# Editing an antibody against an Elstera STAS domain protein

The target is a STAS domain-containing protein from Elstera: MTHTYFLRGAFDAEAAANLRSDLEALANGDVPVELDMTEVDFLDSSGVGAIVFLYKRLLARKLGLTLVGANGQPARLLEFLRVPRVIPMTSASINL

The starting antibody Fv, with VH and VL each numbered sequentially: VH: EVHLLESGGNLVQPGGSLRLSCAASGFTFSDYDMSWVRQAPGKGLEWVSGVSDDGEYTDYADAVKGRFTITRDNSKNTLYLQMNSLRAEDTAIYYCAKTEDLIGLTFYDSWGQGTLVTVSS VL: DIQMTQSPSSLSASVGDRVTITCQASQDIFDNLAWYQQKPGKAPELRIYDASTLHTGVPSRFSGSGSGTDFTFTISSLQPEDIATYYCQQYFSSRVTFGPGTKVDIK

This is the structural model for those sequences.
Amino acid sequence: MTHTYFLRGAFDAEAAANLRSDLEALANGDVPVELDMTEVDFLDSSGVGAIVFLYKRLLARKLGLTLVGANGQPARLLEFLRVPRVIPMTSASINL
Amino acid sequence: EVHLLESGGNLVQPGGSLRLSCAASGFTFSDYDMSWVRQAPGKGLEWVSGVSDDGEYTDYADAVKGRFTITRDNSKNTLYLQMNSLRAEDTAIYYCAKTEDLIGLTFYDSWGQGTLVTVSS
Amino acid sequence: DIQMTQSPSSLSASVGDRVTITCQASQDIFDNLAWYQQKPGKAPELRIYDASTLHTGVPSRFSGSGSGTDFTFTISSLQPEDIATYYCQQYFSSRVTFGPGTKVDIK
């Protein structure tokens, strides 16, 4: 069982702060997490820091994090910072 | 064993220039982001500048922006800091520091012993 | 830039005492906090990262806790070799910043 959480818009320091309680709840959950980034149009280093926070909290509980549907500037930043070396990134599902 | 050795610290007059080097060994230098961190005599640690593993991304503390330039030469396993328009408040020990992992998150698992820069008339 | 503060600025304690140092960030930095030990005349050394994870080889008397803006570094039983200045550092932003340090002495 996997919990999918949807992000949208700019994911920066303000967004991460506004989503703090949701990110904590995901970190304390009992299932792997997918962050759907399909609707994210901006990401900065603070947003990456929040993603890594979630990853490391889940890893400590032996649970996985996957980033789904990242594209555009967010995908380029994640690749530039080498995030895919440790956090799997996958495309959004293709609907037929 | 990771080893970082800074050099190039010296006494210079205000307005002068200096180039620091950091020789790295014991790890794959080109896999890691690097930073310069300084410490004024009797004071705390202050981040100065950082450079990505491939050298394409750099950033600077406001106090040094426009005056200092960080570079790296991965073929020589060497990090550099070009310091221009030096001021008395730049007086410090300058440390070379290696980030902990392959993600671009910036905390440091290895430090050199530092090189002293003194800016005084 | 994210400002970091530490308390106290200095302390003296006896061998075997529990020592607690605090660090506060000017904004939520989640768990992106490291603690360094700097012995007199030496370079800093990493002790804790991700707020609570001990770096390899660090004695178990060291611990870290907290998340968000308030963080604590604890030495459960102070030893003579723990004389040092301790710094916190945030890495939530790529423009990292350090706390002002807490000097720990043995009386």

Every structure and binding effect described here is a computed prediction, and nothing has been measured.

## Round 1: VH D101S

Q: What happens when serine replaces an aspartate in CDR-H3?

A: Predicted binding stays about the same. VH D101 only grazes target K56, and the serine makes no lasting contact, so the negative charge seems to contribute little. The starting design remains the incumbent, the best design so far.

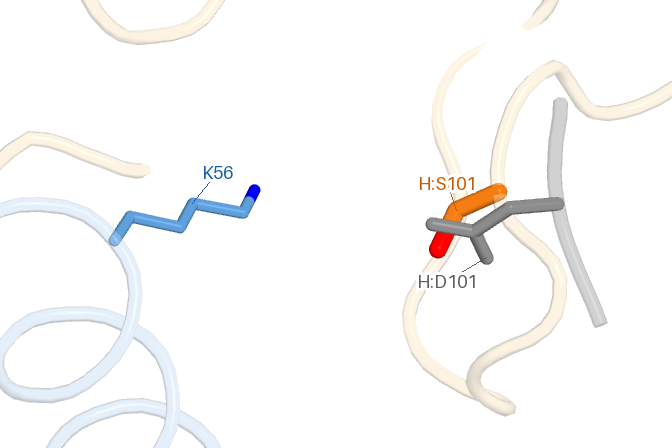
VH D101S beside target K56, with the old side chain in gray, the new one in orange and target residues in blue. Only one of the repeated predictions is pictured each time, with dashes for its possible hydrogen bonds; the text counts only contacts that most of the models share.

## Round 2: VH D53Y+Y57F and VL D50S

Q: How do two replacements in CDR-H2 and one in CDR-L2 fare together?

A: They are predicted to diminish binding sharply, and the incumbent stays. Beforehand, VH D53 and VL D50 form salt bridges with target R82 and K56, respectively, while VH Y57 rests against target F80. The variant cannot be placed reliably on the target. Removing two acids that face basic residues is a plausible cause, but no single replacement can be blamed.

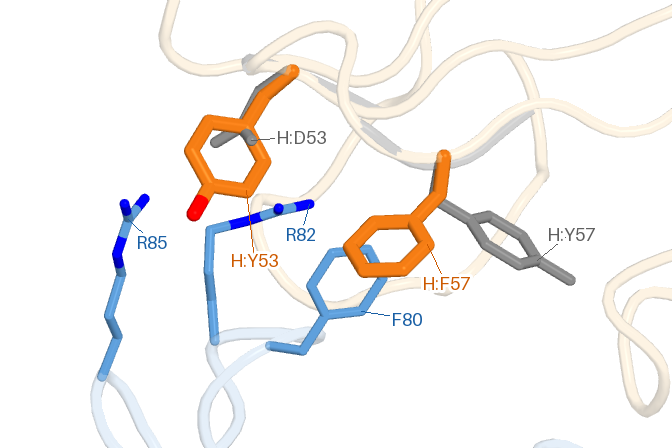
VH D53Y+Y57F, laid onto the earlier design's pose, with target F80, R82 and R85.

## Round 3: VH I103A+G104H and VL S93T

Q: What comes of shifting bulk along CDR-H3 and adding a methyl group in CDR-L3?

A: This set is predicted to boost binding and becomes the incumbent. VH I103 lies against target V86, whereas the alanine just brushes target V52. VH G104 makes a backbone hydrogen bond with target L81, and the histidine instead leans on target R82. At VL 93, threonine firms up a faint contact with target S45.

Elsewhere, VH D54 gains a salt bridge with target R85, VH Y57 reaches target L81, and VH L105 meets target V48. The loops may be settling into a closer fit, though the credit belongs to the whole set.

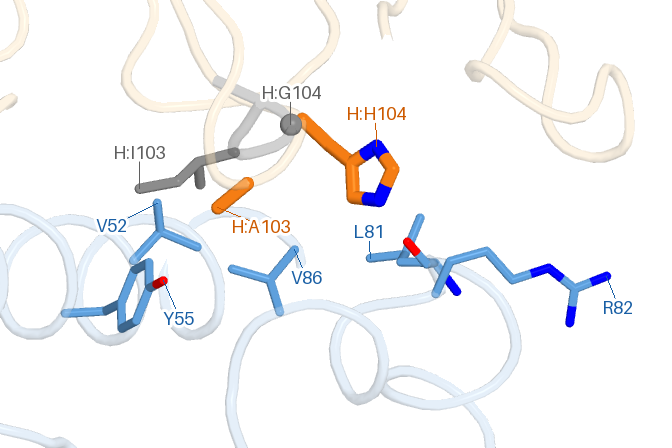
VH I103A+G104H with target V52, Y55, L81, R82 and V86, the old binder laid onto the new pose.

## Round 4: VH E100I

Q: What does exchanging a CDR-H3 glutamate for isoleucine do?

A: It is predicted to diminish binding and is dropped. Neither residue holds a contact with the target, so direct interactions do not explain the result. VH L105 does lose its contact with target V48, which may reflect a shift in the loop.

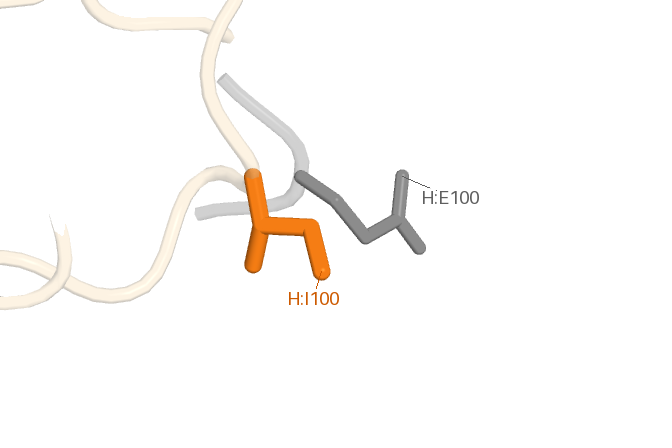
VH E100I, the old binder laid onto the new pose, with no target residue close enough to draw.

## Round 5: VH L105T and VL D28F+D31H+F92Y

Q: How does the design respond to replacements across CDR-H3, CDR-L1 and CDR-L3?

A: Predicted binding is greatly diminished, so none is kept. In the incumbent, VH L105 sits against target V48 and V52, and VL F92 covers target S46, G49 and A50. VL D28 pairs with target R20, while VL D31 pairs with target R57 and touches target F53.

The replacements remove both acids and add hydroxyl groups at two nonpolar contacts. Either could be costly, but the modelled complex is too uncertain to say which.

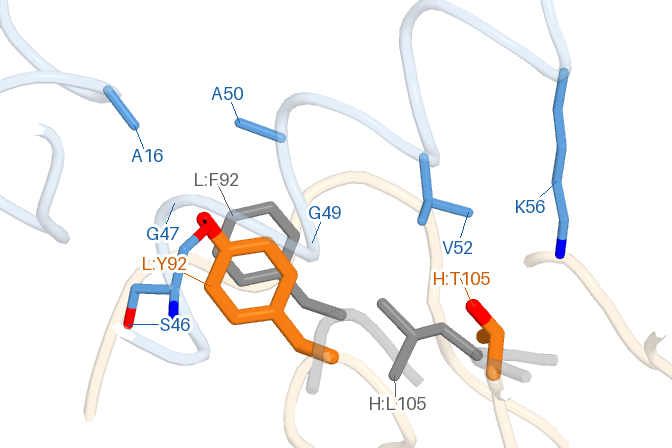
VL F92Y and VH L105T with target A16, S46, G47, G49, A50, V52 and K56.

## Round 6: VL D28N

Q: What if this CDR-L1 aspartate becomes its neutral amide?

A: The replacement is predicted to diminish binding, and the aspartate stays. VL D28 lies along target R20 and forms a salt bridge with it, whereas asparagine only skims target A16, A17 and R20. The two side chains are similar in shape, so the likely cost is losing the hold on the arginine with nothing in exchange.

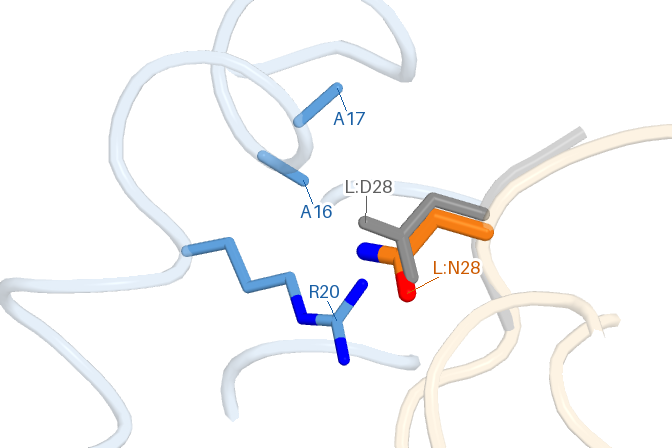
VL D28N near target A16, A17 and R20.

## Round 7: VL T93F

Q: How does an aromatic ring fare at this CDR-L3 position?

A: Phenylalanine is predicted to diminish binding severely and is not retained. VL T93 fits against S45 in a target helix, and with the ring in its place no dependable binding arrangement emerges. The space may be too tight for so large a side chain.

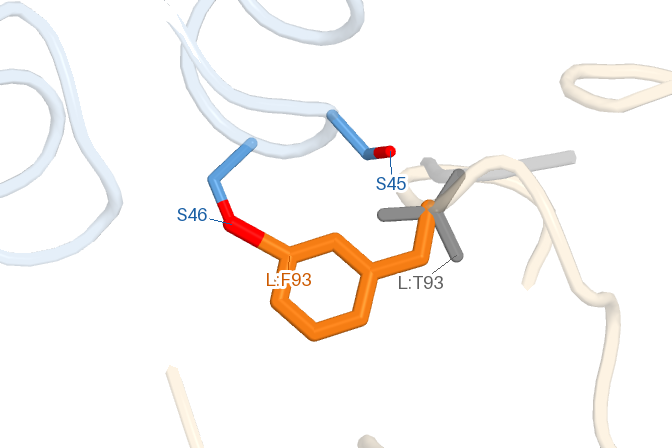
VL T93F beside target S45 and S46.

## Round 8: VL D28S+F30Y+D31S+D50Y

Q: What follows from three replacements in CDR-L1 and one in CDR-L2?

A: Together they are predicted to diminish binding by a wide margin, leaving the incumbent in place. VL D28, D31 and D50 form salt bridges with target R20, R57 and K56, respectively, and VL F30 nestles among target A16, R20, L23, A50 and F53. The variant's own contacts cannot be read with confidence. Stripping three acids from opposite a basic surface is a reasonable suspect, although this round cannot separate that from the ring change.

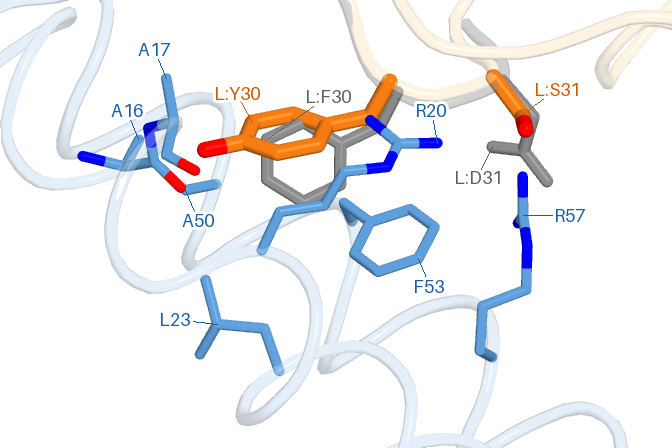
VL F30Y+D31S, laid onto the earlier design's pose, with target A16, A17, R20, L23, A50, F53 and R57.

## Round 9: VL T93I

Q: And if VL 93 takes isoleucine?

A: Binding is predicted to hold about level, so threonine stays. Both side chains branch at the beta carbon and both rest on target S45. This suggests that compact shape matters more here than the threonine hydroxyl.

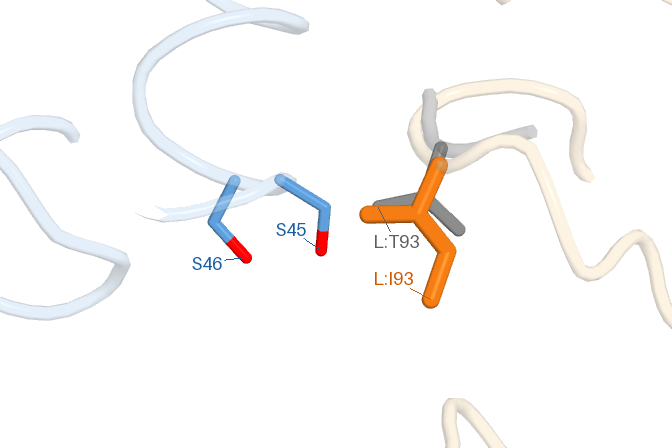
VL T93I beside target S45 and S46.

## Round 10: VH D53E+Y57K+H104W

Q: What do a longer acid and a lysine in CDR-H2 do alongside a tryptophan in CDR-H3?

A: The trio is predicted to diminish binding and is set aside. VH E53 bridges to target R82 and R85, where the incumbent's aspartate reaches only the latter. VH W104 trades the histidine's contact with target R82 for target V52, V83, V86 and I87.

Against that, VH K57 keeps the tyrosine's contact with target F80 but loses target L81, and VH L105 leaves target V48. Lysine may suit this hydrophobic patch poorly, or tryptophan may displace its loop. New contacts evidently do not guarantee a better prediction.

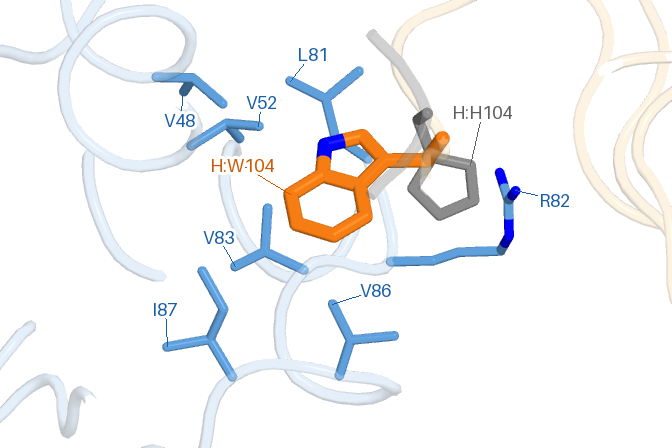
VH H104W among target V48, V52, L81, R82, V83, V86 and I87.

## Round 11: VH D54T+L105I and VL D31I+F92L

Q: What happens when two acids go and two hydrophobic side chains change shape?

A: Predicted binding is diminished, and the incumbent stands. In CDR-H2, VH T54 gives up the salt bridge with target R85. VL I31 still touches target F53 but cannot pair with target R57.

The nonpolar fit loosens too. VH I105 merely grazes target V52 and K56, where leucine sits against target V48 and V52. VL L92 keeps target S46 and G49 but misses A50, and VH Y57 loses target L81. Any of these losses could contribute.

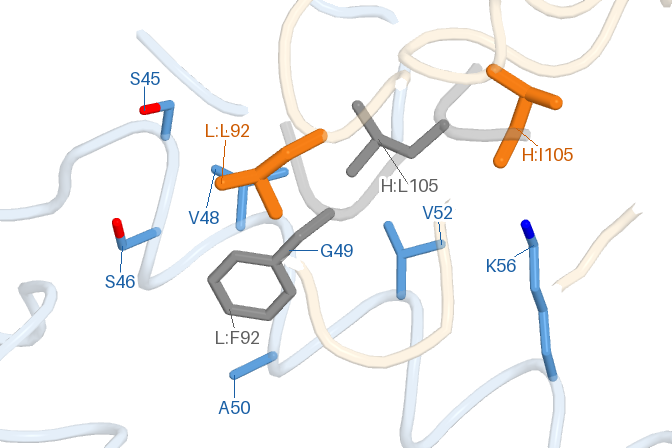
VL F92L and VH L105I with target S45, S46, V48, G49, A50, V52 and K56.

## Round 12: VH T58I+E100I+D101S+L102I

Q: How do three consecutive CDR-H3 replacements fare with one in CDR-H2?

A: The combination is predicted to boost binding, and all four are carried forward. VH L102 makes only glancing contact with target Y55 and V86, whereas isoleucine settles against V52, Y55 and K56 on a target helix. VL N32 also gains a hydrogen bond to target K56, though VH L105 loses target V48.

VH 58, 100 and 101 have no stable target contact before or after. A better fit of the branched side chain at VH 102 is therefore a tempting explanation, but it is not isolated. The set also includes VH E100I, unfavorable alone in round 4, so a poor single replacement can belong to a favorable combination.

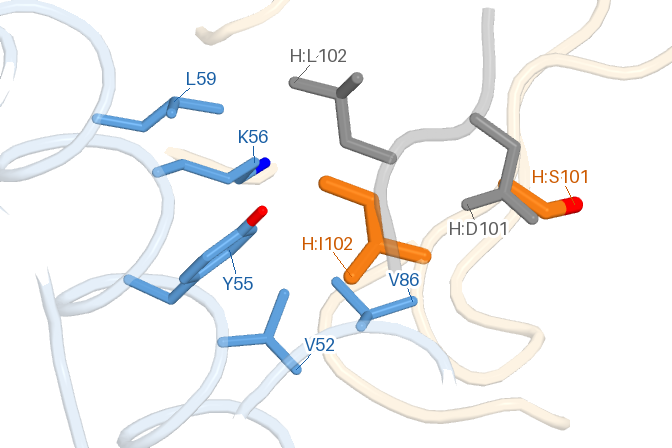
VH L102I+D101S with target V52, Y55, K56, L59 and V86.

## Round 13: VL D28Y

Q: What does tyrosine do in place of this CDR-L1 aspartate?

A: It leaves predicted binding essentially unchanged and is not adopted. The salt bridge with target R20 disappears, but the ring lies against target A17 and R20, and the tyrosine hydrogen bonds to target E24. Nearby, VL F30 gains target E24 and loses A16. Unlike asparagine, tyrosine appears to make up for the missing charge with other contacts.

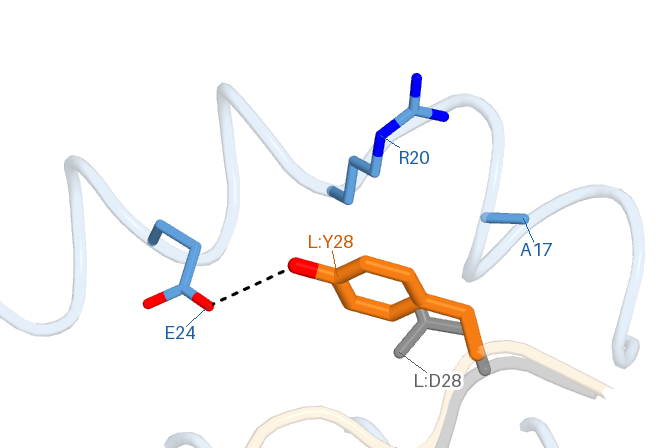
VL D28Y with target A17, R20 and E24.

## Round 14: VL F30S

Q: What if the CDR-L1 phenylalanine becomes serine?

A: This single replacement is predicted to diminish binding drastically, so the ring stays. VL F30 spans target A16, R20 and L23 on one helical stretch and A50 and F53 on another. No trustworthy complex is obtained with serine, which is probably too small and polar to fill that largely hydrophobic space.

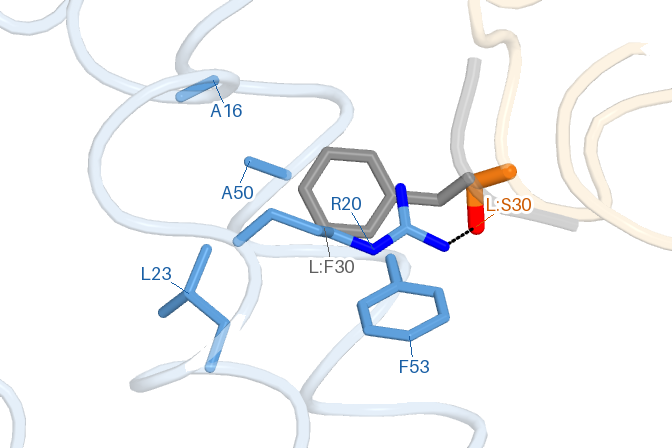
VL F30S among target A16, R20, L23, A50 and F53.

## Round 15: VH I102L+A103I and VL T93S

Q: What happens when three CDR3 positions return to their starting residues?

A: The reversal is predicted to diminish binding heavily and is discarded. VH L102 loses the isoleucine's hold on target V52, Y55 and K56, and VL S93 barely reaches target S45. VH I103 does sit more firmly on target V52 and V83 than alanine does.

Elsewhere, target R82 loses a hydrogen bond from VH S52 and gains a salt bridge with VH D53, while VL D28 adds packing against target R20. The losses seem to outweigh the gains, consistent with a role for beta-branched residues at VH 102 and VL 93.

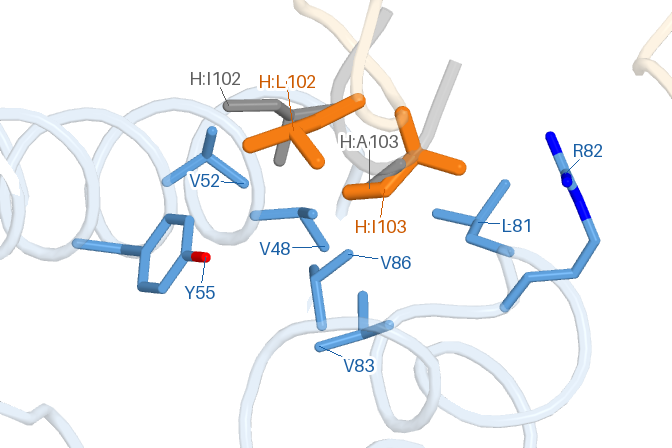
VH I102L+A103I with target V48, V52, Y55, L81, R82, V83 and V86.

## Round 16: VL S94T

Q: What does an extra methyl group do at this CDR-L3 position?

A: Threonine is predicted to boost binding and joins the incumbent. VL S94 has no persistent contact, but VL T94 rests on target L81 and forms a backbone hydrogen bond with target S45. Its neighbor VL T93 now meets target S46 as well. The methyl plausibly gives the target leucine a nonpolar partner and helps seat the loop.

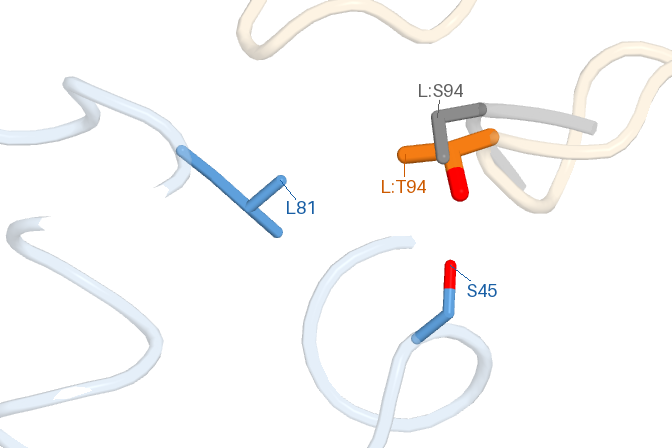
VL S94T with target S45 and L81.

## Round 17: VL N32S

Q: How does a shorter polar side chain fare here in CDR-L1?

A: Predicted binding gets a boost, and serine is carried forward. VL N32 hydrogen bonds to target K56, whereas serine makes no regular contact with the target. The contacts do not explain the gain, though they suggest that this hydrogen bond is dispensable.

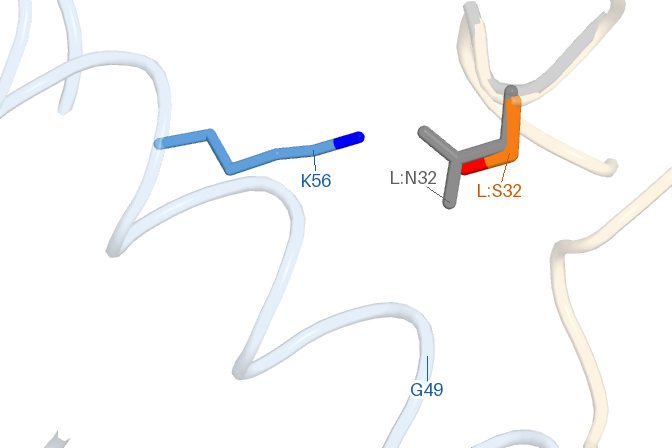
VL N32S near target G49 and K56.

## Round 18: VL F30Y

Q: What comes of adding a hydroxyl to the ring at VL 30?

A: Little changes in predicted binding, and phenylalanine remains. Tyrosine keeps the contacts with target A16, R20, L23, A50 and F53 and adds a hydrogen bond to the backbone of target A16. Target R20 also gains packing from VL D28 and a hydrogen bond from framework residue VL S67. The ring seems to do the main work, with the new bonds perhaps offset by the cost of burying a hydroxyl.

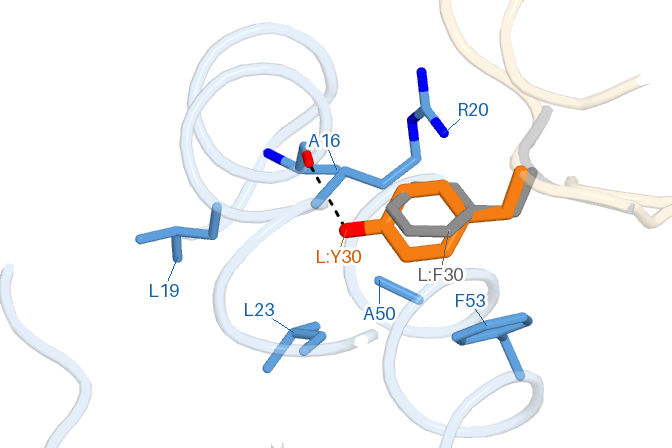
VL F30Y among target A16, L19, R20, L23, A50 and F53.

## The final design

The best design is the incumbent from round 17, carrying VH T58I+E100I+D101S+L102I+I103A+G104H and VL N32S+S93T+S94T. Together these are predicted to boost binding greatly over the start, and the interface is modelled with confidence.

Its sequence is: VH: EVHLLESGGNLVQPGGSLRLSCAASGFTFSDYDMSWVRQAPGKGLEWVSGVSDDGEYIDYADAVKGRFTITRDNSKNTLYLQMNSLRAEDTAIYYCAKTISIAHLTFYDSWGQGTLVTVSS VL: DIQMTQSPSSLSASVGDRVTITCQASQDIFDSLAWYQQKPGKAPELRIYDASTLHTGVPSRFSGSGSGTDFTFTISSLQPEDIATYYCQQYFTTRVTFGPGTKVDIK

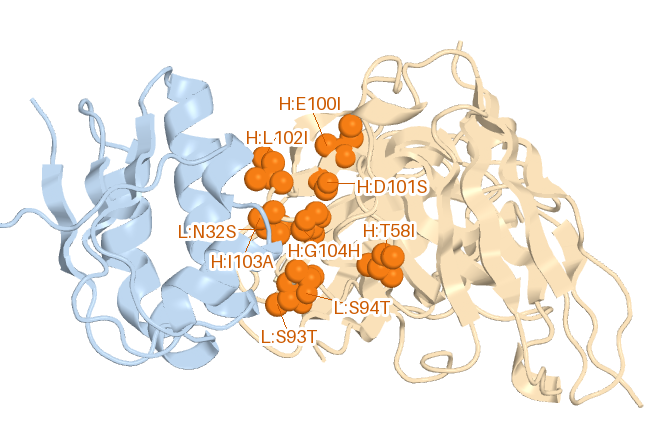
The whole final complex, with the target in pale blue, the binder in pale orange and side chains that differ from the start as orange spheres.

## What this target wants from a binder

The predictions favor close packing against the target's helices. The clearest case is an aromatic ring at VL 30, either phenylalanine or tyrosine, among target A16, R20, L23, A50 and F53. VL F92 covers target S46, G49 and A50, while VH I102 and L105 share the surface formed by target V48, V52, Y55 and K56. VH Y57 lies on target F80 and L81, and VH H104, next to a small VH A103, hydrogen bonds to the backbone of target L81. Apart from VL 30, these preferences rest on combined replacements.

Compact, branched side chains are favored near target S45. Threonine or isoleucine serves at VL 93, and threonine at VL 94 also reaches target L81. In CDR-L1, serine is preferred to asparagine at VL 32.

Around this packing, the best model sets acids against the target's basic residues: VH D53 with R85, VH D54 with R82, VL D50 with K56 and VL D28 with R20. Tyrosine can stand in for that last acid.

The predictions argue against serine at VL 30, phenylalanine at VL 93 and asparagine at VL 28. They also discourage removing several salt-bridging acids at once, since every set that does so is predicted to diminish binding.